# Side-chain substitutions in a minibinder against an Oceanithermus β-barrel protein

A glutamate stood out among the aromatic rings and glycines of the binding site on the target, an outer membrane β-barrel domain-containing protein from Oceanithermus. A 70-residue minibinder met this surface with two helices. All structures and binding effects were computed rather than measured, and may be mistaken.

Target sequence: MRKVLAVAALMMVLSFASAKSYMGVFSGYPEAIGVQYTMDSGMRFSIGLPVFGGFGVAGSADMIMGSGPLGVEGFDLNYYYGAGVSAFFVNYTFYGSAFGVNGHGLLGVEWMIPDTNFGVFSEAQIGAEYDSYFAFGPFFGGRFGVNFR

Starting binder: SRAERLLEAFARQQALNFAFAAQVRATQDDLDERPDGDPEELEREFVERVREFGRRRREISTESVAEALS

The two are predicted to dock like this:
Amino acid sequence: MRKVLAVAALMMVLSFASAKSYMGVFSGYPEAIGVQYTMDSGMRFSIGLPVFGGFGVAGSADMIMGSGPLGVEGFDLNYYYGAGVSAFFVNYTFYGSAFGVNGHGLLGVEWMIPDTNFGVFSEAQIGAEYDSYFAFGPFFGGRFGVNFR
Amino acid sequence: SRAERLLEAFARQQALNFAFAAQVRATQDDLDERPDGDPEELEREFVERVREFGRRRREISTESVAEALS
């Protein structure tokens, strides 16, 4: 039973990866390390480990709203921008739990490595957050990593 | 130029984010080494220190972004 469900889940993941979208890995804030999945529609989802230590999870849902070339001769550099939301939960075992949510705009650049399907990217995120320790306030985040197109 | 200031502010922001995360982890490690402490007091101390680090990070980040946009 569990083996059939595992094979079905893997086949669904492989189906998503095979046609219209791309995966990436990254490090940043509030996700210390994570994976992202970007669809042709511009929707992007991520899941990873929160940057704060402890046991937890972080994730995001973003919309890439536009992109274009930076026009730097000799480099396939593209900018992109969008907006999204992120959330995290962390448990510190003996020191309680924390959670946070944010909404943000994003602006990034991606360098497509010549003759590969790899894009190295860096992205800034700015918005507002609610965090169980710091309450409501400005959000400053970001990520950098590699997309496998 | 403004573009250079914005790039510097982004780099500083990433450093501030990682420093804050390191401060949280260091606090957890520090308090884990105090086995004779009152659990409720240790939790309050953890929360208080993390709140202070987070508030300070927000202040520095806000000033850094404002400077880059000026």
């Amino acid at each position: 039973m569990r083996k059939v469900l595992a094979v079905a889940a893997l086949m669904m993941v492989l189906s998503f990866a095979s046609a219209k979208s791309y995966m990436g890995v990254f490090s940043g804030y509030p996700e210390a390390i994570g994976v992202q999945y970007t669809m042709d529609s511009g929707m992007r989802f991520s899941i990873g480990l929160p940057v704060f230590g402890g046991f937890g999870v972080a994730g995001s849902a973003d919309m890439i709203m536009g992109s274009g070339p930076l026009g730097v001769e000799g480099f396939d550099l593209n900018y992109y921008y969008g907006a999204g939301v992120s959330a995290f939960f962390v448990n510190y075992t003996f020191y309680g739990s924390a959670f946070g949510v944010n909404g943000h705009g994003l602006l990034g650049v991606e360098w497509m490595i010549p003759d590969t399907n790899f894009g190295v990217f860096s992205e800034a995120q700015i918005g507002a957050e609610y965090d169980s320790y710091f309450a409501f306030g400005p959000f400053f985040g970001g990520r950098f990593g590699v997309n496998f197109r | 130029s403004r573009a250079e200031r914005l790039l510097e502010a982004f780099a500083r922001q990433q450093a501030l984010n990682f420093a804050f995360a390191a401060q949280v982890r260091a606090t957890q490690d520090d308090l884990d080494e105090r086995p004779d402490g009152d659990p409720e007091e240790l939790e309050r101390e953890f929360v208080e220190r993390v709140r202070e680090f987070g508030r300070r990070r927000r202040e520095i980040s806000t000033e850094s972004v404002a400077e880059a946009l000026s």

Each candidate was built on and compared with the best design up to that point, called the template. All substitutions were in the binder.

## 1. p.Phe46Glu

Within the binder, p.Phe46Glu decreased predicted affinity for the target. Phe46, in helix 2, had packed against target Tyr92, Tyr95 and Tyr133, whereas glutamate made no stable contact, and the binder shifted. A charged side chain was probably a poor partner for these rings.

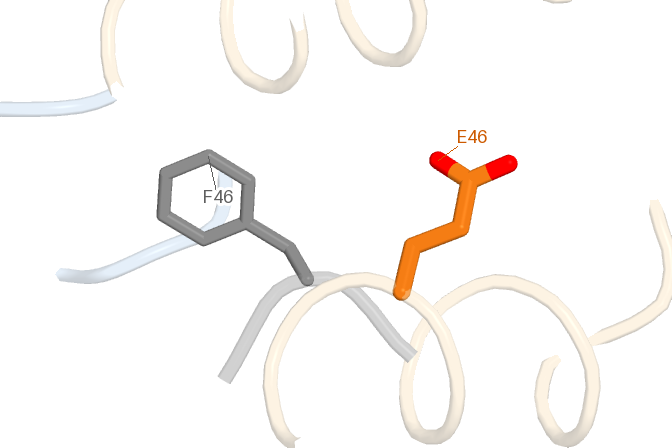
The p.Phe46Glu site with the old binder overlaid on the new pose, old side chain gray and new orange; target residues, blue in close-ups, were too distant to draw. The close-ups each come from a single predicted structure, whose polar contacts are dashed; the text follows the consensus of the predictions, so the two can differ.

## 2. p.Phe20Leu

The p.Phe20Leu variant's affinity was estimated to be lower than the template's. In helix 1, leucine kept the phenylalanine's contacts with target Phe52 and Phe134 but not Tyr29, and binder Arg25 lost its hydrogen bond to the target Val51 backbone. The smaller side chain may have filled this aromatic patch less well.

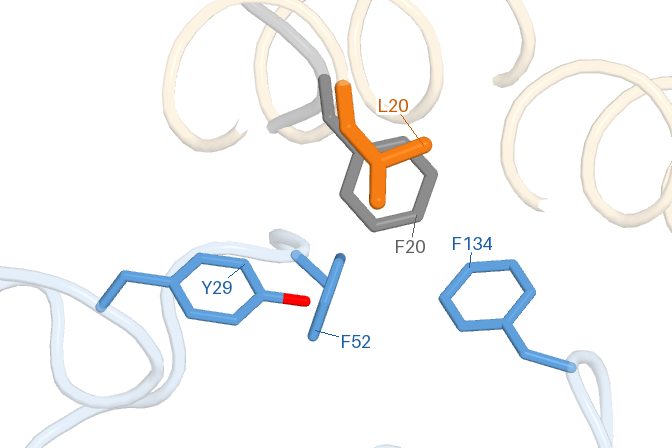
p.Phe20Leu with target Tyr29, Phe52 and Phe134.

## 3. p.Ala9Leu and p.Gln28Leu

For p.Ala9Leu with p.Gln28Leu, both in helix 1, the prediction was likely better binding. Position 9 had no lasting target contact before or after. Leu28 retained the glutamine's packing on target Tyr92 and Tyr95 and added Gly53. A nonpolar side chain plausibly suited those rings, although neither substitution was tested alone. Both entered the template.

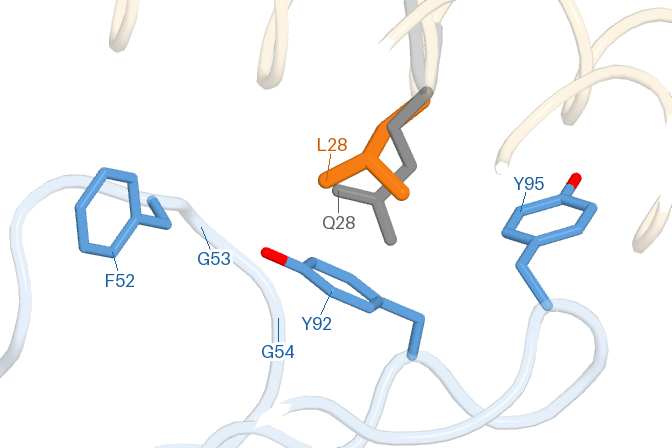
p.Gln28Leu with target Gly53, Tyr92 and Tyr95.

## 4. p.Gln14Met

The computed call for p.Gln14Met was that binding went up. Both residues packed from helix 1 against target Gly141, and binder Phe10 gained a contact with target Ile126. Glycine leaves the strand backbone exposed, and a flexible, nonpolar methionine may have covered it better than an amide. Met14 was carried forward.

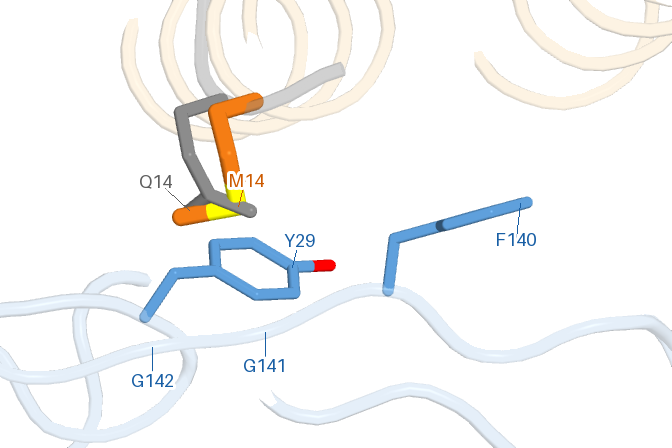
p.Gln14Met with target Tyr29, Phe140, Gly141 and Gly142.

## 5. p.Met14Ser and p.Ser61Trp

Introducing p.Met14Ser and p.Ser61Trp lowered predicted binding. Ser14 no longer reached target Gly141, while Trp61, in helix 2, packed on target Phe140, which serine had only grazed. Lost coverage at position 14 may have outweighed that gain, but the tryptophan's bulk could also have contributed. The template was retained.

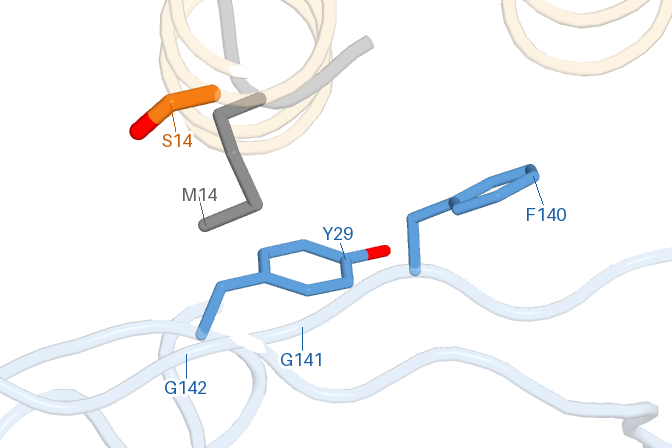
p.Met14Ser with target Tyr29, Phe140, Gly141 and Gly142.

## 6. p.Leu28Met and p.Asp32Met

The modelled interface after p.Leu28Met and p.Asp32Met was plausibly less stable. Met28 kept target Tyr92 and Tyr95 but lost Gly53. In helix 1, Asp32 had hydrogen-bonded to target Tyr95 through both side chain and backbone, whereas Met32 only packed against it. Those bonds were a possible cause, though the pair did not separate the effects.

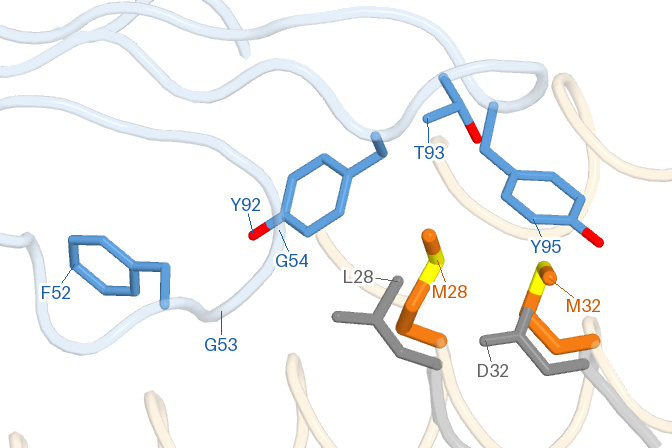
p.Leu28Met and p.Asp32Met with target Gly53, Tyr92 and Tyr95.

## 7. p.Val50Met

The p.Val50Met substitution decreased the binder's expected affinity. This helix 2 position still packed on target Tyr133, but binder Arg51 and Arg58 lost hydrogen bonds to the backbone of target Tyr133 and Phe134, respectively. The longer side chain may have disturbed its neighbours' fit against that loop.

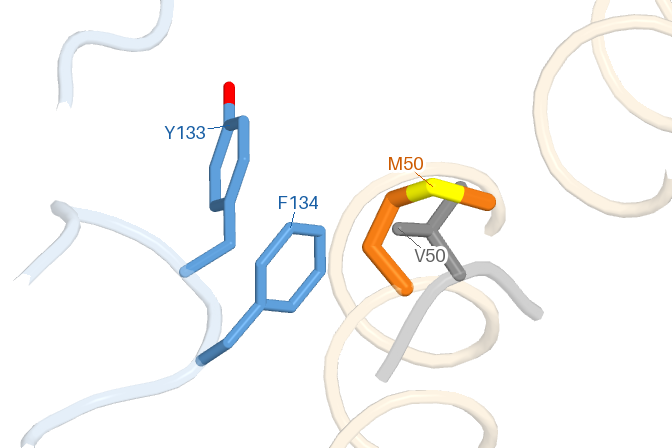
p.Val50Met with target Tyr133 and Phe134.

## 8. p.Arg51Trp

Affinity of the p.Arg51Trp variant was estimated to be below the template's. Tryptophan gave up this helix 2 arginine's hydrogen bond to the target Tyr133 backbone, bonded to target Tyr92 instead, and added packing on target Phe52, Phe88, Ala98 and Asp131. The binder shifted, however, and its Gln13 and Met14 left target Phe140 and Gly141. The local gains apparently came at the expense of helix 1.

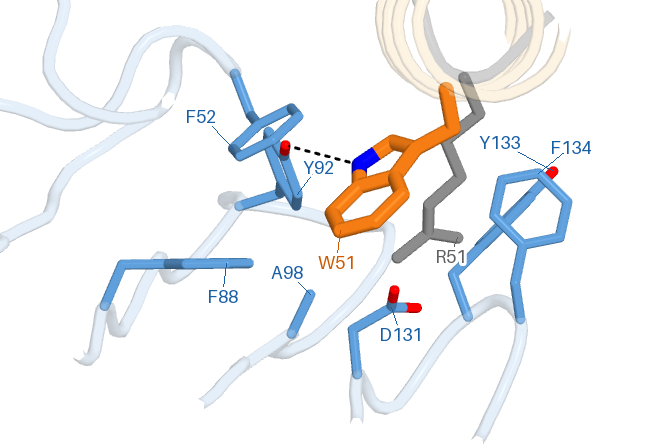
p.Arg51Trp with target Phe52, Phe88, Tyr92, Tyr133 and Phe134, the old binder overlaid on the new pose.

## 9. p.Arg25Leu and p.Arg57Leu

For p.Arg25Leu with p.Arg57Leu, the forecast was much worse binding. Arg25 had hydrogen-bonded to the target Val51 backbone, and Arg57, in helix 2, to target Tyr29. Leu25 made no persistent contact, Leu57 merely packed on Tyr29, and the pose moved. Leucine side chains cannot hydrogen-bond, so the pair probably removed anchors that oriented the helices; their separate costs were unresolved.

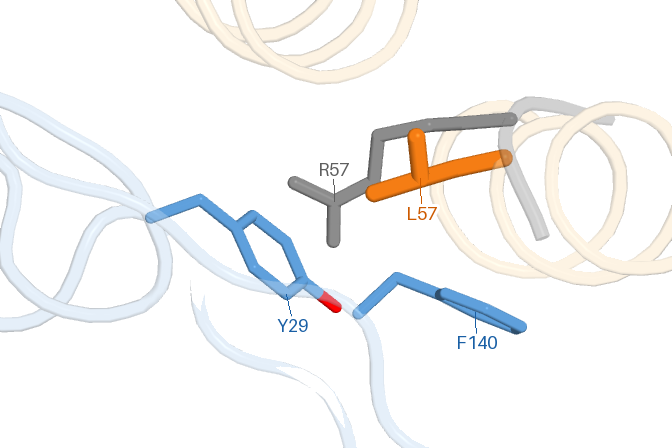
p.Arg57Leu with target Tyr29 and Phe140, the old binder overlaid on the new pose.

## 10. p.Arg58Tyr and p.Ser61Gln

With p.Arg58Tyr and p.Ser61Gln, both in helix 2, computed binding went up. Arg58 had formed a salt bridge with target Glu129, hydrogen-bonded to the backbone of target Phe134 and Phe136, and packed on Phe134. Tyr58 hydrogen-bonded to Glu129 and packed against it and target Phe134, Phe136, Gly137 and Pro138. Gln61 rested on target Phe140, which serine had scarcely reached. Broader packing with a polar link preserved may explain the gain, which could not be assigned to either substitution alone. Both joined the template.

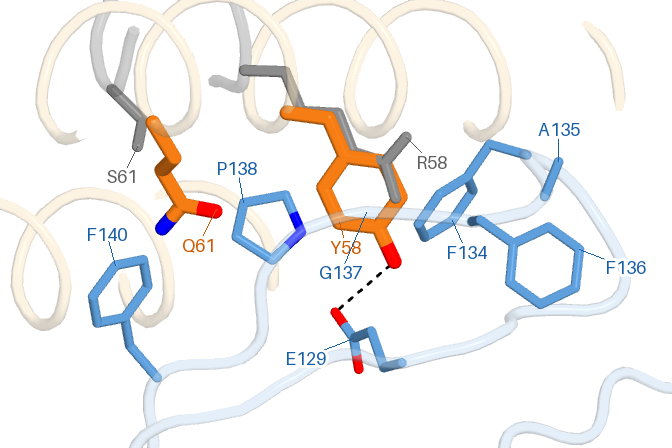
p.Arg58Tyr and p.Ser61Gln with target Glu129, Phe134, Phe136, Gly137, Pro138 and Phe140.

## 11. p.Tyr58Asp

Introducing p.Tyr58Asp sharply lowered predicted binding. Of the tyrosine's contacts, aspartate kept only a marginal one with target Pro138, and binder Arg57 lost a salt bridge with target Glu129. Aspartate was probably too short to cover the strand, and its charge may have repelled Glu129.

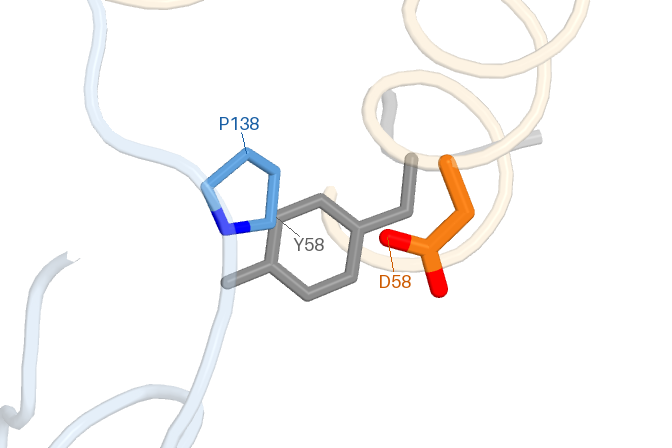
p.Tyr58Asp with target Pro138, the old binder overlaid on the new pose.

## 12. p.Leu28Met

The modelled interface after p.Leu28Met alone was plausibly as stable as before. Methionine again kept target Tyr92 and Tyr95 and lost Gly53, suggesting that the glycine contact was dispensable. This pointed to p.Asp32Met as the likelier liability in candidate 6, although the template had since changed. Leu28 was retained.

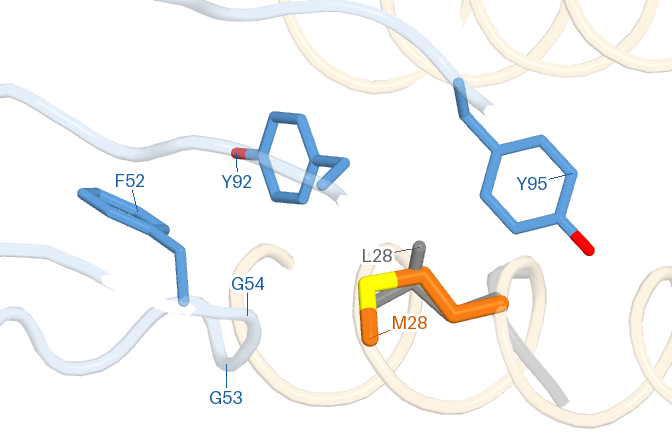
p.Leu28Met with target Gly53, Tyr92 and Tyr95.

## 13. p.Pro39Met

Within the binder, p.Pro39Met left predicted affinity essentially unaltered. At the start of helix 2, methionine packed on target Phe94, which proline had only brushed. This contact was perhaps too peripheral to matter, and Pro39 stayed.

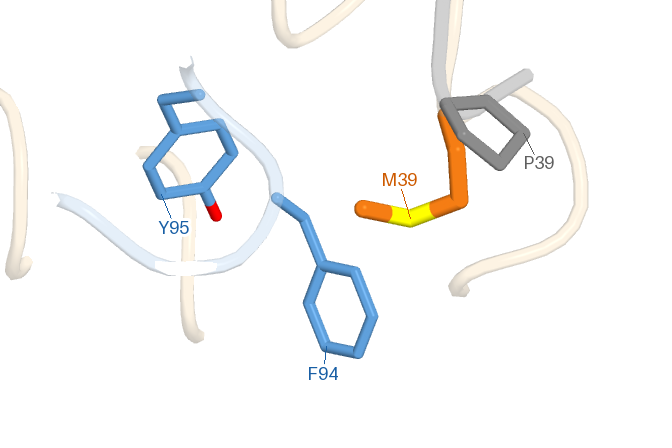
p.Pro39Met with target Phe94 and Tyr95.

## 14. p.Phe10Tyr and p.Arg51Glu

The variant carrying p.Phe10Tyr and p.Arg51Glu was estimated to bind far more weakly than the template. It could not be placed reliably, so its contacts were unknown. Phe10, in helix 1, had packed on target Ala124, Ile126 and Phe140, and Arg51 had hydrogen-bonded to the target Tyr133 backbone. A hydroxyl in that nonpolar patch, the loss of a hydrogen-bond donor, or both could have been responsible.

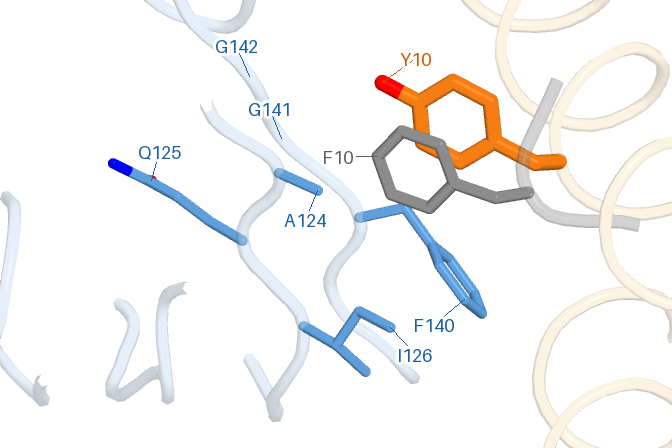
p.Phe10Tyr with target Ala124, Ile126 and Phe140, the variant overlaid on the earlier design's pose.

## 15. p.Phe46Tyr and p.Arg57Tyr

For p.Phe46Tyr with p.Arg57Tyr, the prediction was much poorer binding. The binder adopted a different pose, in which Tyr46 left target Tyr92 and Tyr95 to pack on target Phe52 and hydrogen-bond to the target Val51 backbone. Tyr57 had no stable contact, forfeiting the arginine's bonds to target Tyr29 and Glu129. Either substitution might have dislodged the binder.

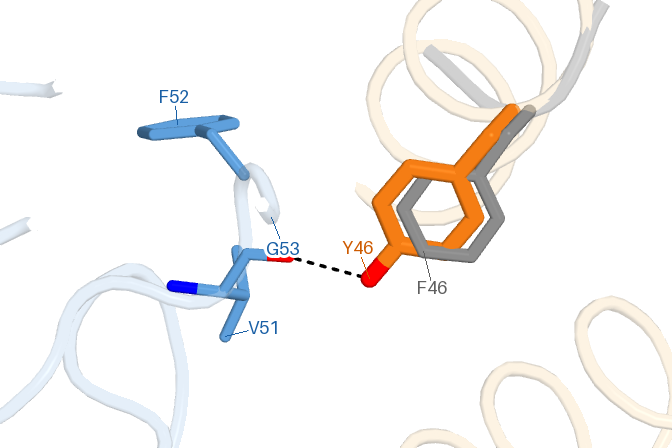
p.Phe46Tyr with target Val51, Phe52 and Gly53, the old binder overlaid on the new pose.

## 16. p.Ala21Met and p.Arg25Ala

The computed call for p.Ala21Met with p.Arg25Ala, both in helix 1, was that binding fell steeply. Ala21 had fitted against target Val51 and Phe52; in a changed pose, Met21 met target Ala32 instead. Ala25 lost the hydrogen bond to the target Val51 backbone. Crowding at position 21 and loss of that anchor were both plausible causes.

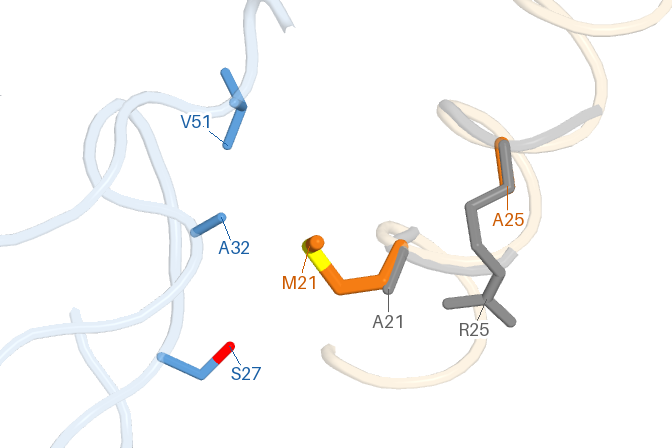
p.Ala21Met and p.Arg25Ala with target Ser27, Ala32 and Val51, the old binder overlaid on the new pose.

## Best design and requirements of the site

Candidate 10 was the best overall, carrying p.Ala9Leu, p.Gln14Met, p.Gln28Leu, p.Arg58Tyr and p.Ser61Gln. Its interface was modelled with confidence, and its predicted binding was far better than the starting binder's.

Final binder: SRAERLLELFARQMALNFAFAAQVRATLDDLDERPDGDPEELEREFVERVREFGRRRYEIQTESVAEALS

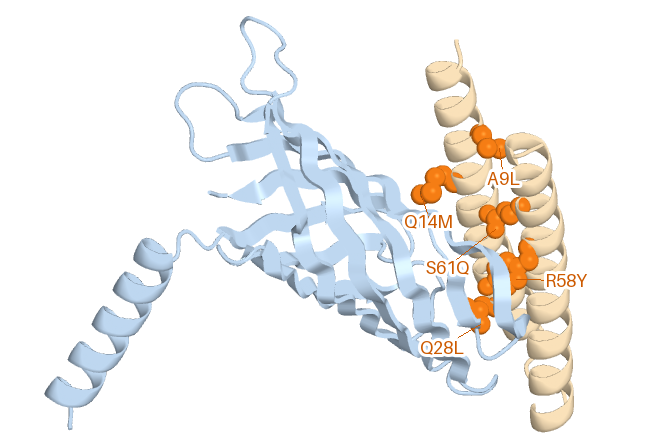
The final complex, with the target pale blue, the binder pale orange and side chains differing from the start as orange spheres.

The predictions favored nonpolar coverage of the target's rings and exposed backbone: binder Phe20 against target Phe52 and Phe134, Phe46 and a leucine or methionine at 28 against target Tyr92 and Tyr95, and Met14 over target Gly141. At position 58 they favored tyrosine, which both covered the strand and hydrogen-bonded to target Glu129. Compact Val50 was preferred beside target Tyr133.

They also favored keeping binder Arg51, bonded to the target Tyr133 backbone. Evidence for the other polar anchors came only from paired substitutions: Arg25 at target Val51, Asp32 at target Tyr95, and Arg57 at target Tyr29 and Glu129. The same caveat applied to Phe10, the small Ala21 and Gln61.

The predictions disfavored acidic residues at 46 or 58, a smaller side chain at 20, added bulk at 50 or 51, and trading hydrogen bonds for packing that displaced the binder.